# Mutations in a minibinder against a lipase domain-containing protein

The target is a lipase domain-containing protein from Endopterygota.

Target sequence: MNVNPKDIHLIGHSLGAHVSGFAGRRLKRRISRITGLDPALPGFDINLVKGERLNKKDADFVDIIHTCAGFLGIRDPIGHVDFYPNGGAPPQPGCTMLKFVEACSHGRSWKLFANSIKLDQEYTASKCSNLASLSKSKCEGKNIPMGYPTPTTARGVFYIETTSEEPYIKPFNFVDKNKVE

Starting binder: MTIQELDDLLADLAREVLADLGYEDPDPLFNVSVTDDPDRPVVRFGDPADPEPVIVRNLPPGERIYVVNI

This is the structural model for those sequences.
């Protein structure tokens, strides 16, 4: 089956984020979108692999969700949009087992993305001026949804706080469906 | 290009990355989820060997999503 590159969205977690980038740059026509879910840090903080690493030239739109930045995941903003939920570093909310904090935090990136497809509400993130300003009080810029519904015209570094339990967000737009019958 | 050509490229690049990182037998098991039916898109997140993968079914028609997890 033939596919139009403009219909392709590669979603890579960890090492898969960089593999997705390398695939994107090898194709004759640019693909529409690559999403990097906590792109791997080990082996990609310097020039040691055949490609450099996932970057914004690898697709028309590259968006990144950082959840274990500085440990298992890259800290640098490498996409057109880079999201830093809870500051982007471990521990992510709900990752409480000390010996599993990094693995739990690293995997939160794909859980957040999967939920962003499933939910009919949005993970609303706010634009920051730089990485040094990753906090609720210092990220007061434009609001956009994190994850699948991210507008492909968005640019920059974004902050959001998530809750500790799936789906990691409390809805703000209530119809109270929990009333006792 | 074809879905098979993209699959082959992703698999080859995954093997190259693993080999560059020093893995001795770089034949990765990775999760590439592609829908052939744009009216019923299904995407699987998580390791293919994981007994509890997350399956997502509410994708817009016409989009081709590939999940690469190594």
């Amino acid at each position: 089956m033939n596919v139009n590159p403009k219909d392709i969205h590669l979603i890579g977690h960890s090492l898969g984020a960089h593999v997705s980038g390398f695939a994107g740059r090898r194709l004759k026509r640019r693909i529409s979108r690559i999403t990097g879910l906590d792109p791997a840090l080990p082996g990609f903080d310097i020039n040691l692999v055949k490609g450099e690493r996932l970057n914004k030239k690898d697709a028309d739109f590259v968006d990144i969700i950082h959840t274990c930045a500085g440990f298992l995941g890259i800290r640098d903003p490498i996409g057109h949009v880079d999201f830093y939920p809870n500051g982007g570093a471990p521990p992510q909310p709900g990752c409480t087992m000390l010996k599993f904090v990094e693995a739990c935090s690293h995997g939160r990136s794909w859980k957040l993305f999967a939920n962003s497809i499933k939910l009919d509400q949005e993970y609303t993130a706010s634009k920051c001026s730089n990485l040094a300003s990753l906090s609720k009080s210092k990220c007061e810029g434009k609001n956009i949804p994190m994850g699948y519904p991210t507008p492909t015209t968005a640019r920059g570094v974004f902050y959001i706080e998530t809750t500790s339990e799936e789906p990691y967000i409390k809805p703000f737009n209530f119809v109270d469906k929990n009333k006792v019958e | 290009m074809t879905i098979q050509e993209l699959d082959d490229l992703l698999a080859d690049l995954a093997r190259e990355v693993l080999a560059d990182l020093g893995y001795e037998d770089p034949d990765p098991l990775f999760n590439v989820s592609v829908t052939d039916d744009p009216d019923r898109p299904v995407v699987r997140f998580g390791d293919p060997a994981d007994p509890e993968p997350v399956i997502v079914r509410n994708l817009p028609p016409g989009e081709r999503i590939y999940v690469v997890n190594i």

Every structure here, and every change in binding, is computed by a model that scores predicted interfaces; nothing was measured.

## D20Y/G62H/R64V

Q: Is the D20Y/G62H/R64V variant predicted to strengthen or weaken binding to the target?

A: Neither; predicted binding stays about the same, so the starting design remains the current lead. Binder D20, on helix 1, rests against target K50, and Y20 rests against L48 instead. Position 62, in a loop, only grazes target D7 before and after. On strand 4, V64 keeps the backbone hydrogen bonds with D7 and H9 and the contact with V3, and adds I8. Perhaps these small gains are offset by the loss of two contacts with Y148, from binder P60 and I65.

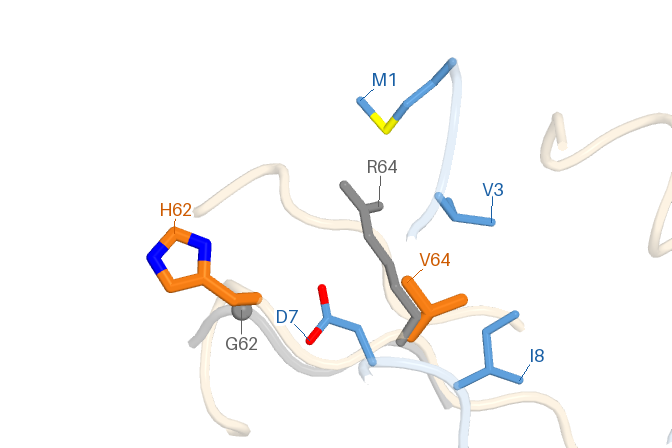
Close-up of R64V and G62H, with the old side chain gray, the new one orange, and the target's M1, V3, D7 and I8 blue. Each close-up shows one of several predicted models, with close polar atoms joined by dashes; the text follows the consensus of the predictions, so the two can differ.

## A14V/E16G/V68D

Q: Is the A14V/E16G/V68D variant going to bind the target worse?

A: Yes, far worse, by prediction, and the lead is unchanged. In the lead, A14 and E16 sit on helix 1, where A14 touches target V19 and E16 forms a salt bridge with R26. V68, on strand 4, pairs through its backbone with I11 and H13 and packs against G16 and V19. The model can't place the new variant reliably, so it offers no new contacts to compare. A charged aspartate probably suits the nonpolar V19 poorly, and glycine can't form the salt bridge, but the three mutations can't be separated.

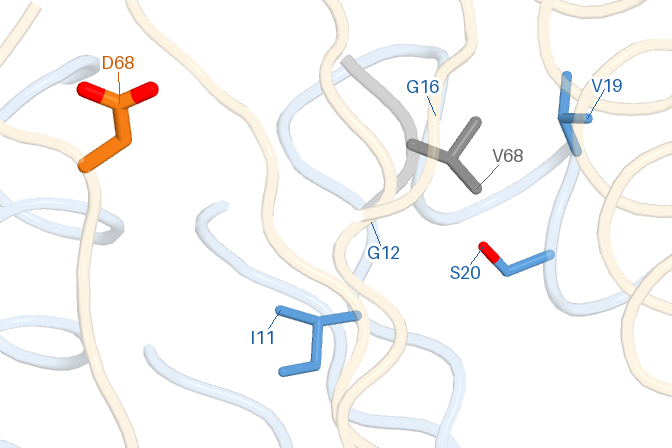
Close-up of V68D, laid onto the earlier design's pose, with the target's I11, G12, G16, V19 and S20.

## L6R

Q: Does L6R leave the binding affinity of the binder intact?

A: No, predicted affinity drops, and by a large amount; L6 stays. This helix 1 residue packs against target I8, and R6 still does, but the whole binder shifts. The backbone hydrogen bonds from binder M1 to V3 and from binder I3 to M1 disappear, while L10 gains I8 and L13 gains R26 and L27. The likely reason is that a charged arginine is a poor partner for nonpolar I8.

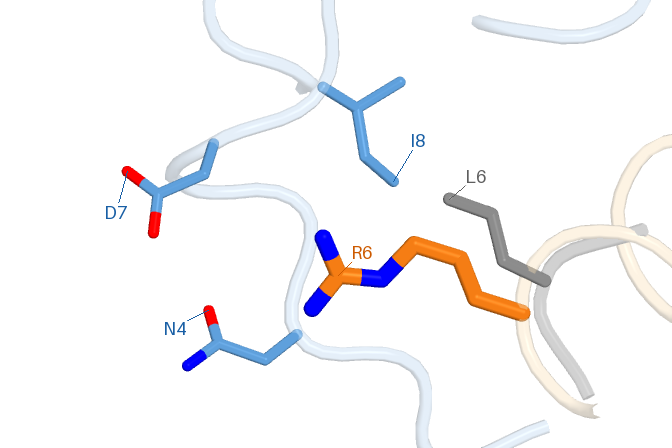
Close-up of L6R, with the old binder laid onto the new pose and the target's N4, D7 and I8 shown.

## L9E

Q: Say what L9E does to the interaction with the target.

A: It loosens the predicted interaction severely, so L9 stays. On helix 1, L9 packs against target A23, R26 and L27; E9 keeps only L27. Around it, binder M1 loses L27, L13 loses F22 and A14 loses V19, though L6, L10 and L13 each pick up a new neighbor. A negative charge might be expected to seek out R26, yet no such contact appears. The plausible cost is an acid placed where nonpolar A23 and L27 favor a greasy side chain.

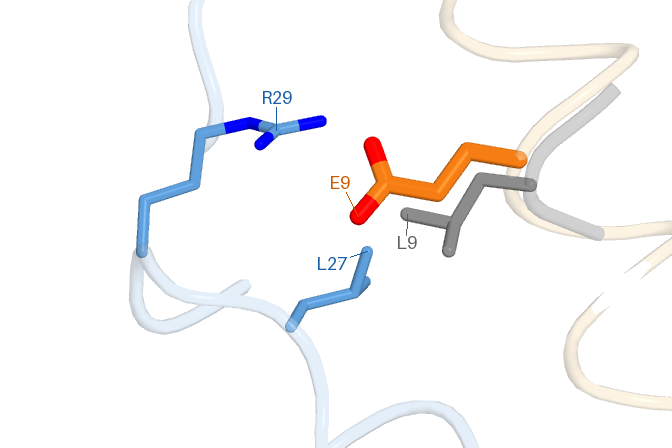
Close-up of L9E, with the old binder laid onto the new pose and the target's L27 and R29 shown.

## R64N

Q: Is the R64N variant predicted to strengthen or weaken binding to the target?

A: Neither; predicted binding is about the same, and R64 stays in the lead. R64, on strand 4, packs against target V3 and makes backbone hydrogen bonds with D7 and H9. N64 keeps only the bond with H9, and neighboring V67 loses its contact with I11. The contacts alone would suggest a penalty, and they don't explain why none is predicted.

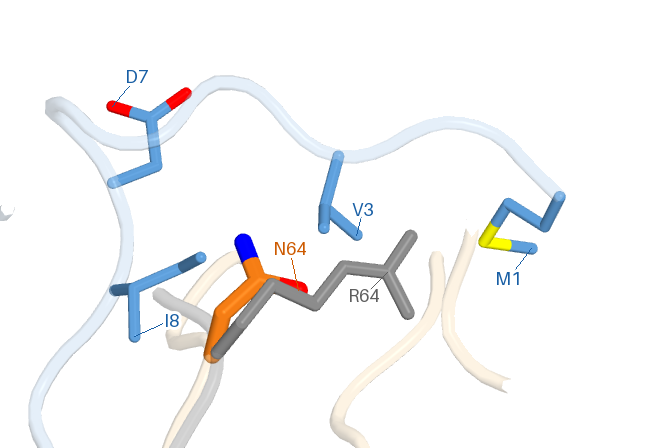
Close-up of R64N, with the target's M1, V3, D7 and I8.

## L9Y

Q: Is the L9Y variant going to bind the target worse?

A: Yes, worse, according to the model, so L9 stays. Y9 still packs against target A23 and L27 but gives up R26. Tyrosine is aromatic, yet it is also bulkier than leucine and carries a polar hydroxyl, which may make it a less comfortable fit on this helix 1 surface.

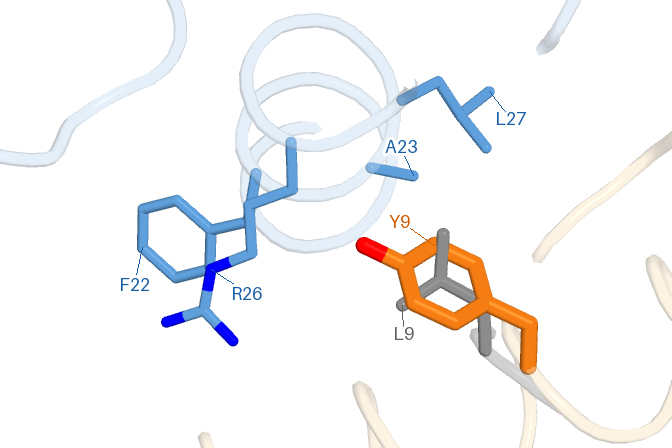
Close-up of L9Y, with the target's F22, A23, R26 and L27.

## R64L

Q: Does R64L leave the binding affinity of the binder intact?

A: No, predicted affinity actually increases, by a large margin, and R64L becomes the current lead. L64 keeps everything R64 had: the packing on target V3 and the backbone hydrogen bonds with D7 and H9. Elsewhere, binder I3 lets go of target M1 and L9 lets go of L27. The contact changes don't account for the gain. One inference is that uncharged, nonpolar leucine suits V3 better than arginine does, although R64V, tested alongside two other mutations, brought no such benefit.

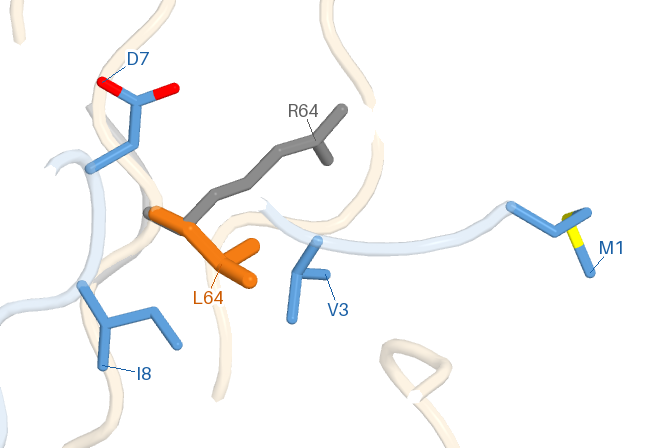
Close-up of R64L, with the target's M1, V3, D7 and I8.

## L10V/V17T/L18D

Q: Say what L10V/V17T/L18D does to the interaction with the target.

A: It loosens the predicted interaction severely, and the lead, with L64, stands. All three positions lie on helix 1. Binder L10 packs against target L10 and A23, while V10 only grazes A23 and V19. V17 touches L15, V19, F22 and K50; T17 keeps just L15 and V19. Position 18 brushes L15 either way. Smaller or more polar side chains probably cover this nonpolar patch less well, but the contacts can't say which mutation matters most.

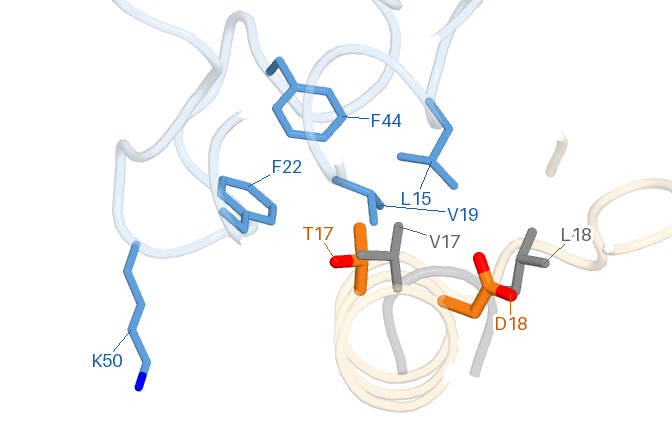
Close-up of V17T and L18D, with the target's L15, V19, F22, F44 and K50.

## M1V/N31H/R57P

Q: Is the M1V/N31H/R57P variant predicted to strengthen or weaken binding to the target?

A: Predicted to strengthen it, so all three mutations join L64 in the current lead. V1, at the start of the chain, keeps M1's backbone hydrogen bond with target V3 and its packing on L27. Position 31, on strand 1, has no steady target contact before or after. In a loop, R57 has none either, while P57 grazes I117. Nearby, F45 gains L37, and V54 trades W110 for I117 and K118; V56 loses A114 and L59 loses I117. The gain may come from this rearrangement, but it can't be assigned to any one of the three.

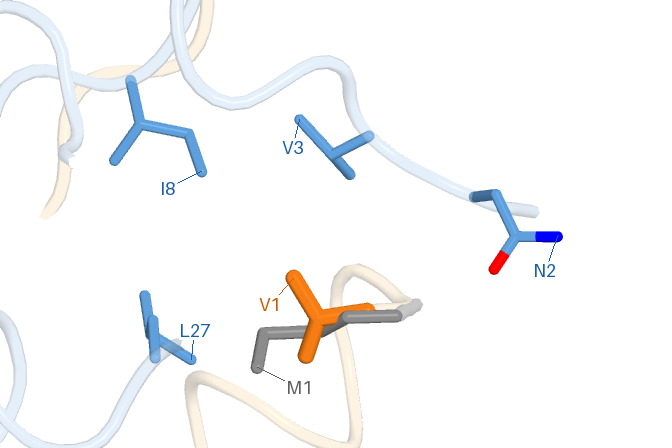
Close-up of M1V, with the target's N2, V3, I8 and L27.

## D7L/Y23F/I55T

Q: Is the D7L/Y23F/I55T variant going to bind the target worse?

A: No, about equally, by prediction, and the lead stays as it is. Binder D7 on helix 1 and Y23 in a loop make no steady target contact, and neither do their replacements. On strand 3, position 55 only skims I117 with either side chain. Mutations this far from the main contacts would be expected to matter little. Small gains appear elsewhere, with V1's backbone hydrogen-bonding to N2 and Y66 packing on I8.

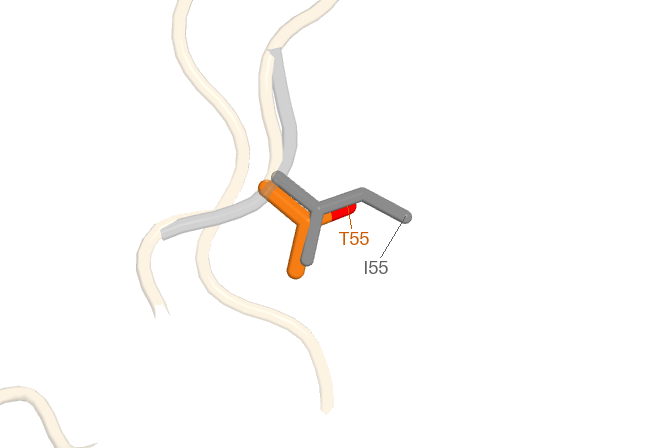
Close-up of I55T, where no target residue is close enough to be drawn.

## P38D

Q: Does P38D leave the binding affinity of the binder intact?

A: No, predicted affinity drops, so P38 stays. This loop residue doesn't touch the target steadily, and nor does D38. What changes is further off: F45 loses target L37, and L21 gains V49. Any effect must therefore be indirect, and the contacts don't show how it arises.

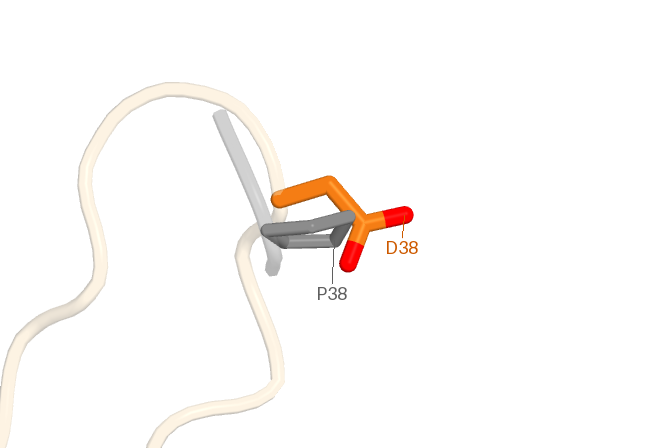
Close-up of P38D, where no target residue is close enough to be drawn.

## L18I/L64Y/V67I

Q: Say what L18I/L64Y/V67I does to the interaction with the target.

A: It loosens the predicted interaction severely; L18, L64 and V67 stay. Y64, on strand 4, keeps V3 and the backbone bonds with D7 and H9, and even adds target M1. I67 still packs on I11, while I18 on helix 1 loses its faint touch on L15. The losses fall elsewhere: binder L10 leaves target L10, and F45 leaves I11 and L37. Tyrosine's extra bulk may disturb the neighborhood, but the mutations came together and none can be singled out.

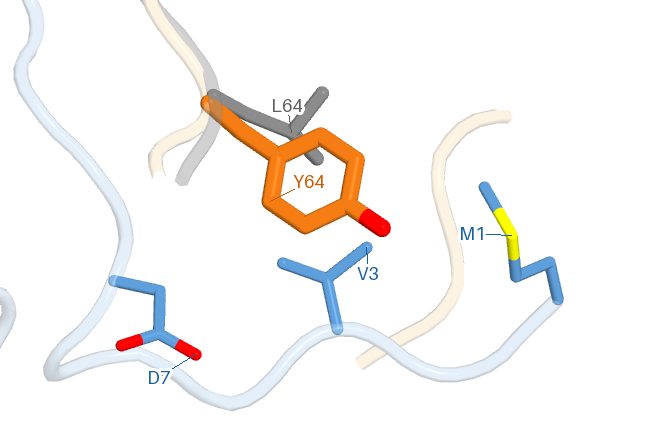
Close-up of L64Y, with the target's M1, V3 and D7.

## E52R

Q: Is the E52R variant predicted to strengthen or weaken binding to the target?

A: Predicted to weaken it, by a large amount, so E52 stays. On strand 3, E52 packs against target W110, and R52 does the same. The contact list is otherwise unchanged and doesn't explain the drop. The reversal from negative to positive charge is the obvious suspect, though no charged partner on the target is seen.

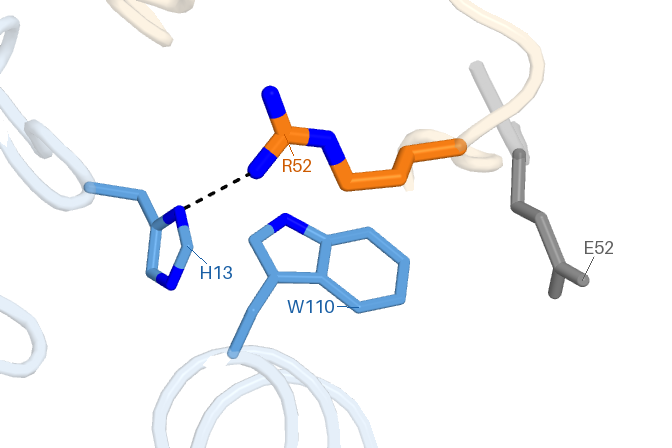
Close-up of E52R, with the target's H13 and W110.

## L64M/Y66E/V68A

Q: Is the L64M/Y66E/V68A variant going to bind the target worse?

A: Yes, far worse, as modelled, and the lead holds. These strand 4 positions all keep their backbone hydrogen bonds: 64 with D7 and H9, 66 with H9 and I11, 68 with I11 and H13. M64 still packs on V3, and E66 still sits against target L10, while the smaller A68 keeps G16 but loses V19. New hydrogen bonds from E63 to Y148 and N69 to H13 don't rescue the prediction. A charged glutamate against nonpolar L10 is a likely problem, but its share can't be isolated.

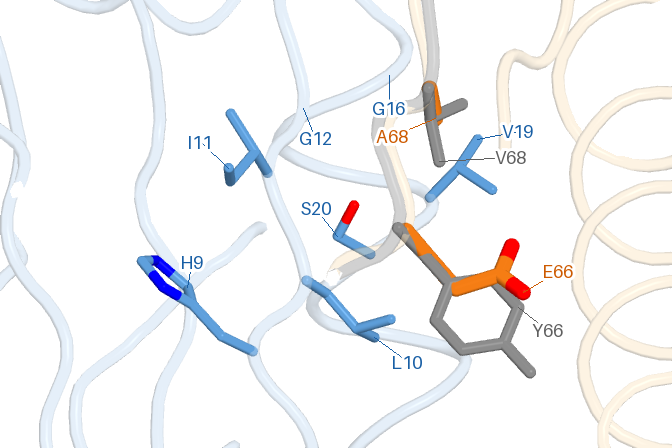
Close-up of V68A and Y66E, with the target's H9, L10, I11, G12, G16, V19 and S20.

## V1M/L18V/G46P

Q: Does V1M/L18V/G46P leave the binding affinity of the binder intact?

A: No, predicted affinity drops sharply, and the lead keeps V1, L18 and G46. M1 holds the same contacts as V1, with V3 and L27. V18 loses the light touch on L15. In its loop, P46 now packs on W110, which G46 merely grazed; D47 joins it there, and I55 reaches N178. Meanwhile binder L10 loses target L10 and A23, and F45 loses I11. Perhaps the new contacts come at the expense of this nonpolar packing, whichever mutation is responsible.

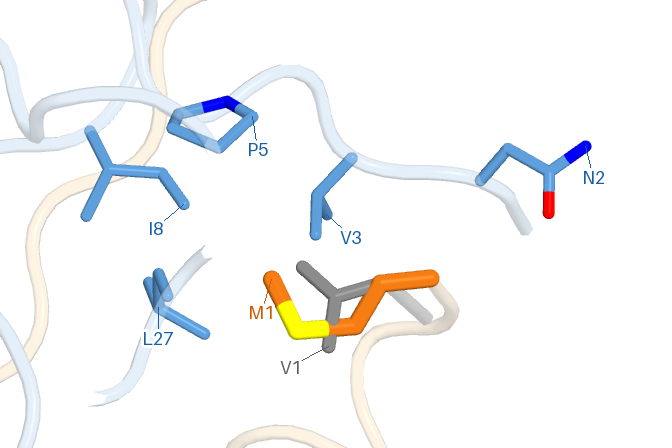
Close-up of V1M, with the target's N2, V3, P5, I8 and L27.

## L18F

Q: Say what L18F does to the interaction with the target.

A: Nothing notable; the predicted interaction holds, and L18 stays in the lead. On helix 1, F18 packs properly on target L15, which L18 only brushes. But L21 gives up its own contact with L15, so one nonpolar contact seems simply to replace another.

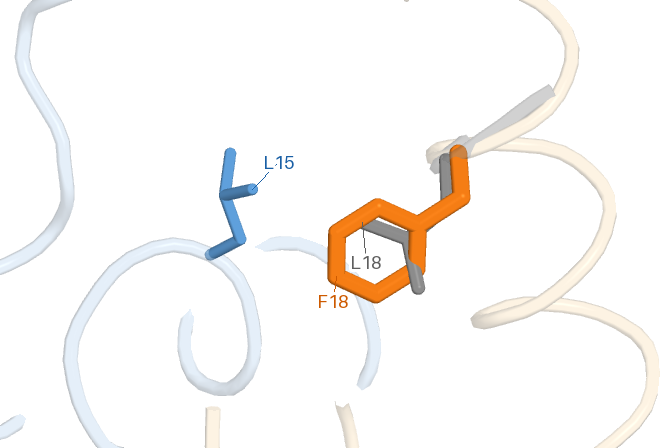
Close-up of L18F, with the target's L15.

## P57F

Q: Is the P57F variant predicted to strengthen or weaken binding to the target?

A: Predicted to weaken it, by a large amount, so P57 stays. F57 packs on I117, where P57 only skims it, yet F45 and V54 both lose that same residue, and binder L10 loses target L10. The bulky aromatic ring probably crowds out its neighbors. New contacts from L9 to L27, E63 to Y148 and N69 to H13 don't make up for it.

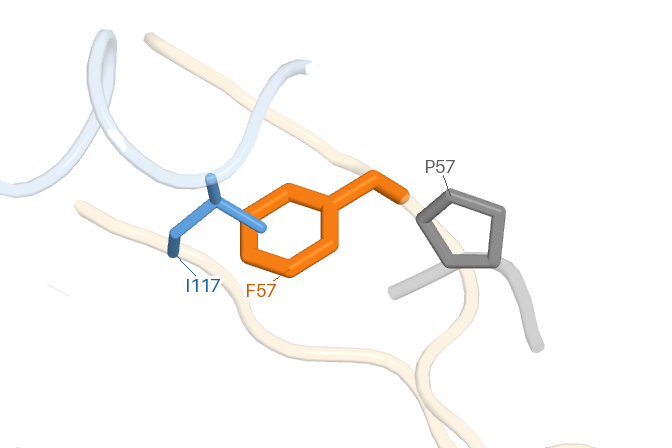
Close-up of P57F, with the old binder laid onto the new pose and the target's I117 shown.

## The overall best

The best design overall is the starting binder with M1V, N31H, R57P and R64L, predicted to bind far better than the start.

Final binder: VTIQELDDLLADLAREVLADLGYEDPDPLFHVSVTDDPDRPVVRFGDPADPEPVIVPNLPPGELIYVVNI

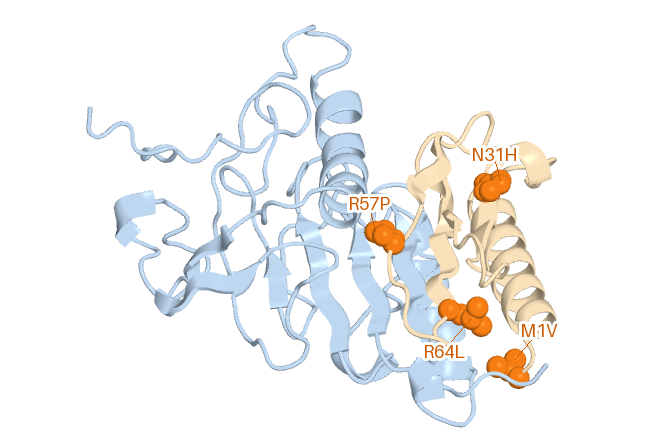
The whole final complex, with the target pale blue, the binder pale orange, and the side chains that differ from the start as orange spheres.

## What this target wants from a binder

Q: Which positions carry the interface, and what does each need?

A: The predictions favor a nonpolar face on helix 1. Binder L6, L9, L10, L13, V17 and L21 lie along target I8, L10, L15, V19, F22 and A23. Charge at 6 or 9 is costly when tested alone, and tyrosine at 9 is also worse than leucine. Position 18 tolerates leucine or phenylalanine.

Strand 4 pairs with the target's D7, H9, I11 and H13 through its backbone. Leucine is the best side chain seen at 64; arginine and asparagine score alike below it. Keeping Y66 and V68 looks prudent, though their replacements were tested only in groups.

F45 needs to stay aromatic and unobstructed, as far as its contacts suggest, because it reaches I11, L37, W110, F113, A114 and I117; it was never mutated. Beside it, the predictions favor a compact proline over phenylalanine at 57, and glutamate over arginine at 52. P38 is worth keeping despite lacking target contact. Above all, avoid putting charge against the nonpolar patch, and don't assume that an added contact means tighter predicted binding.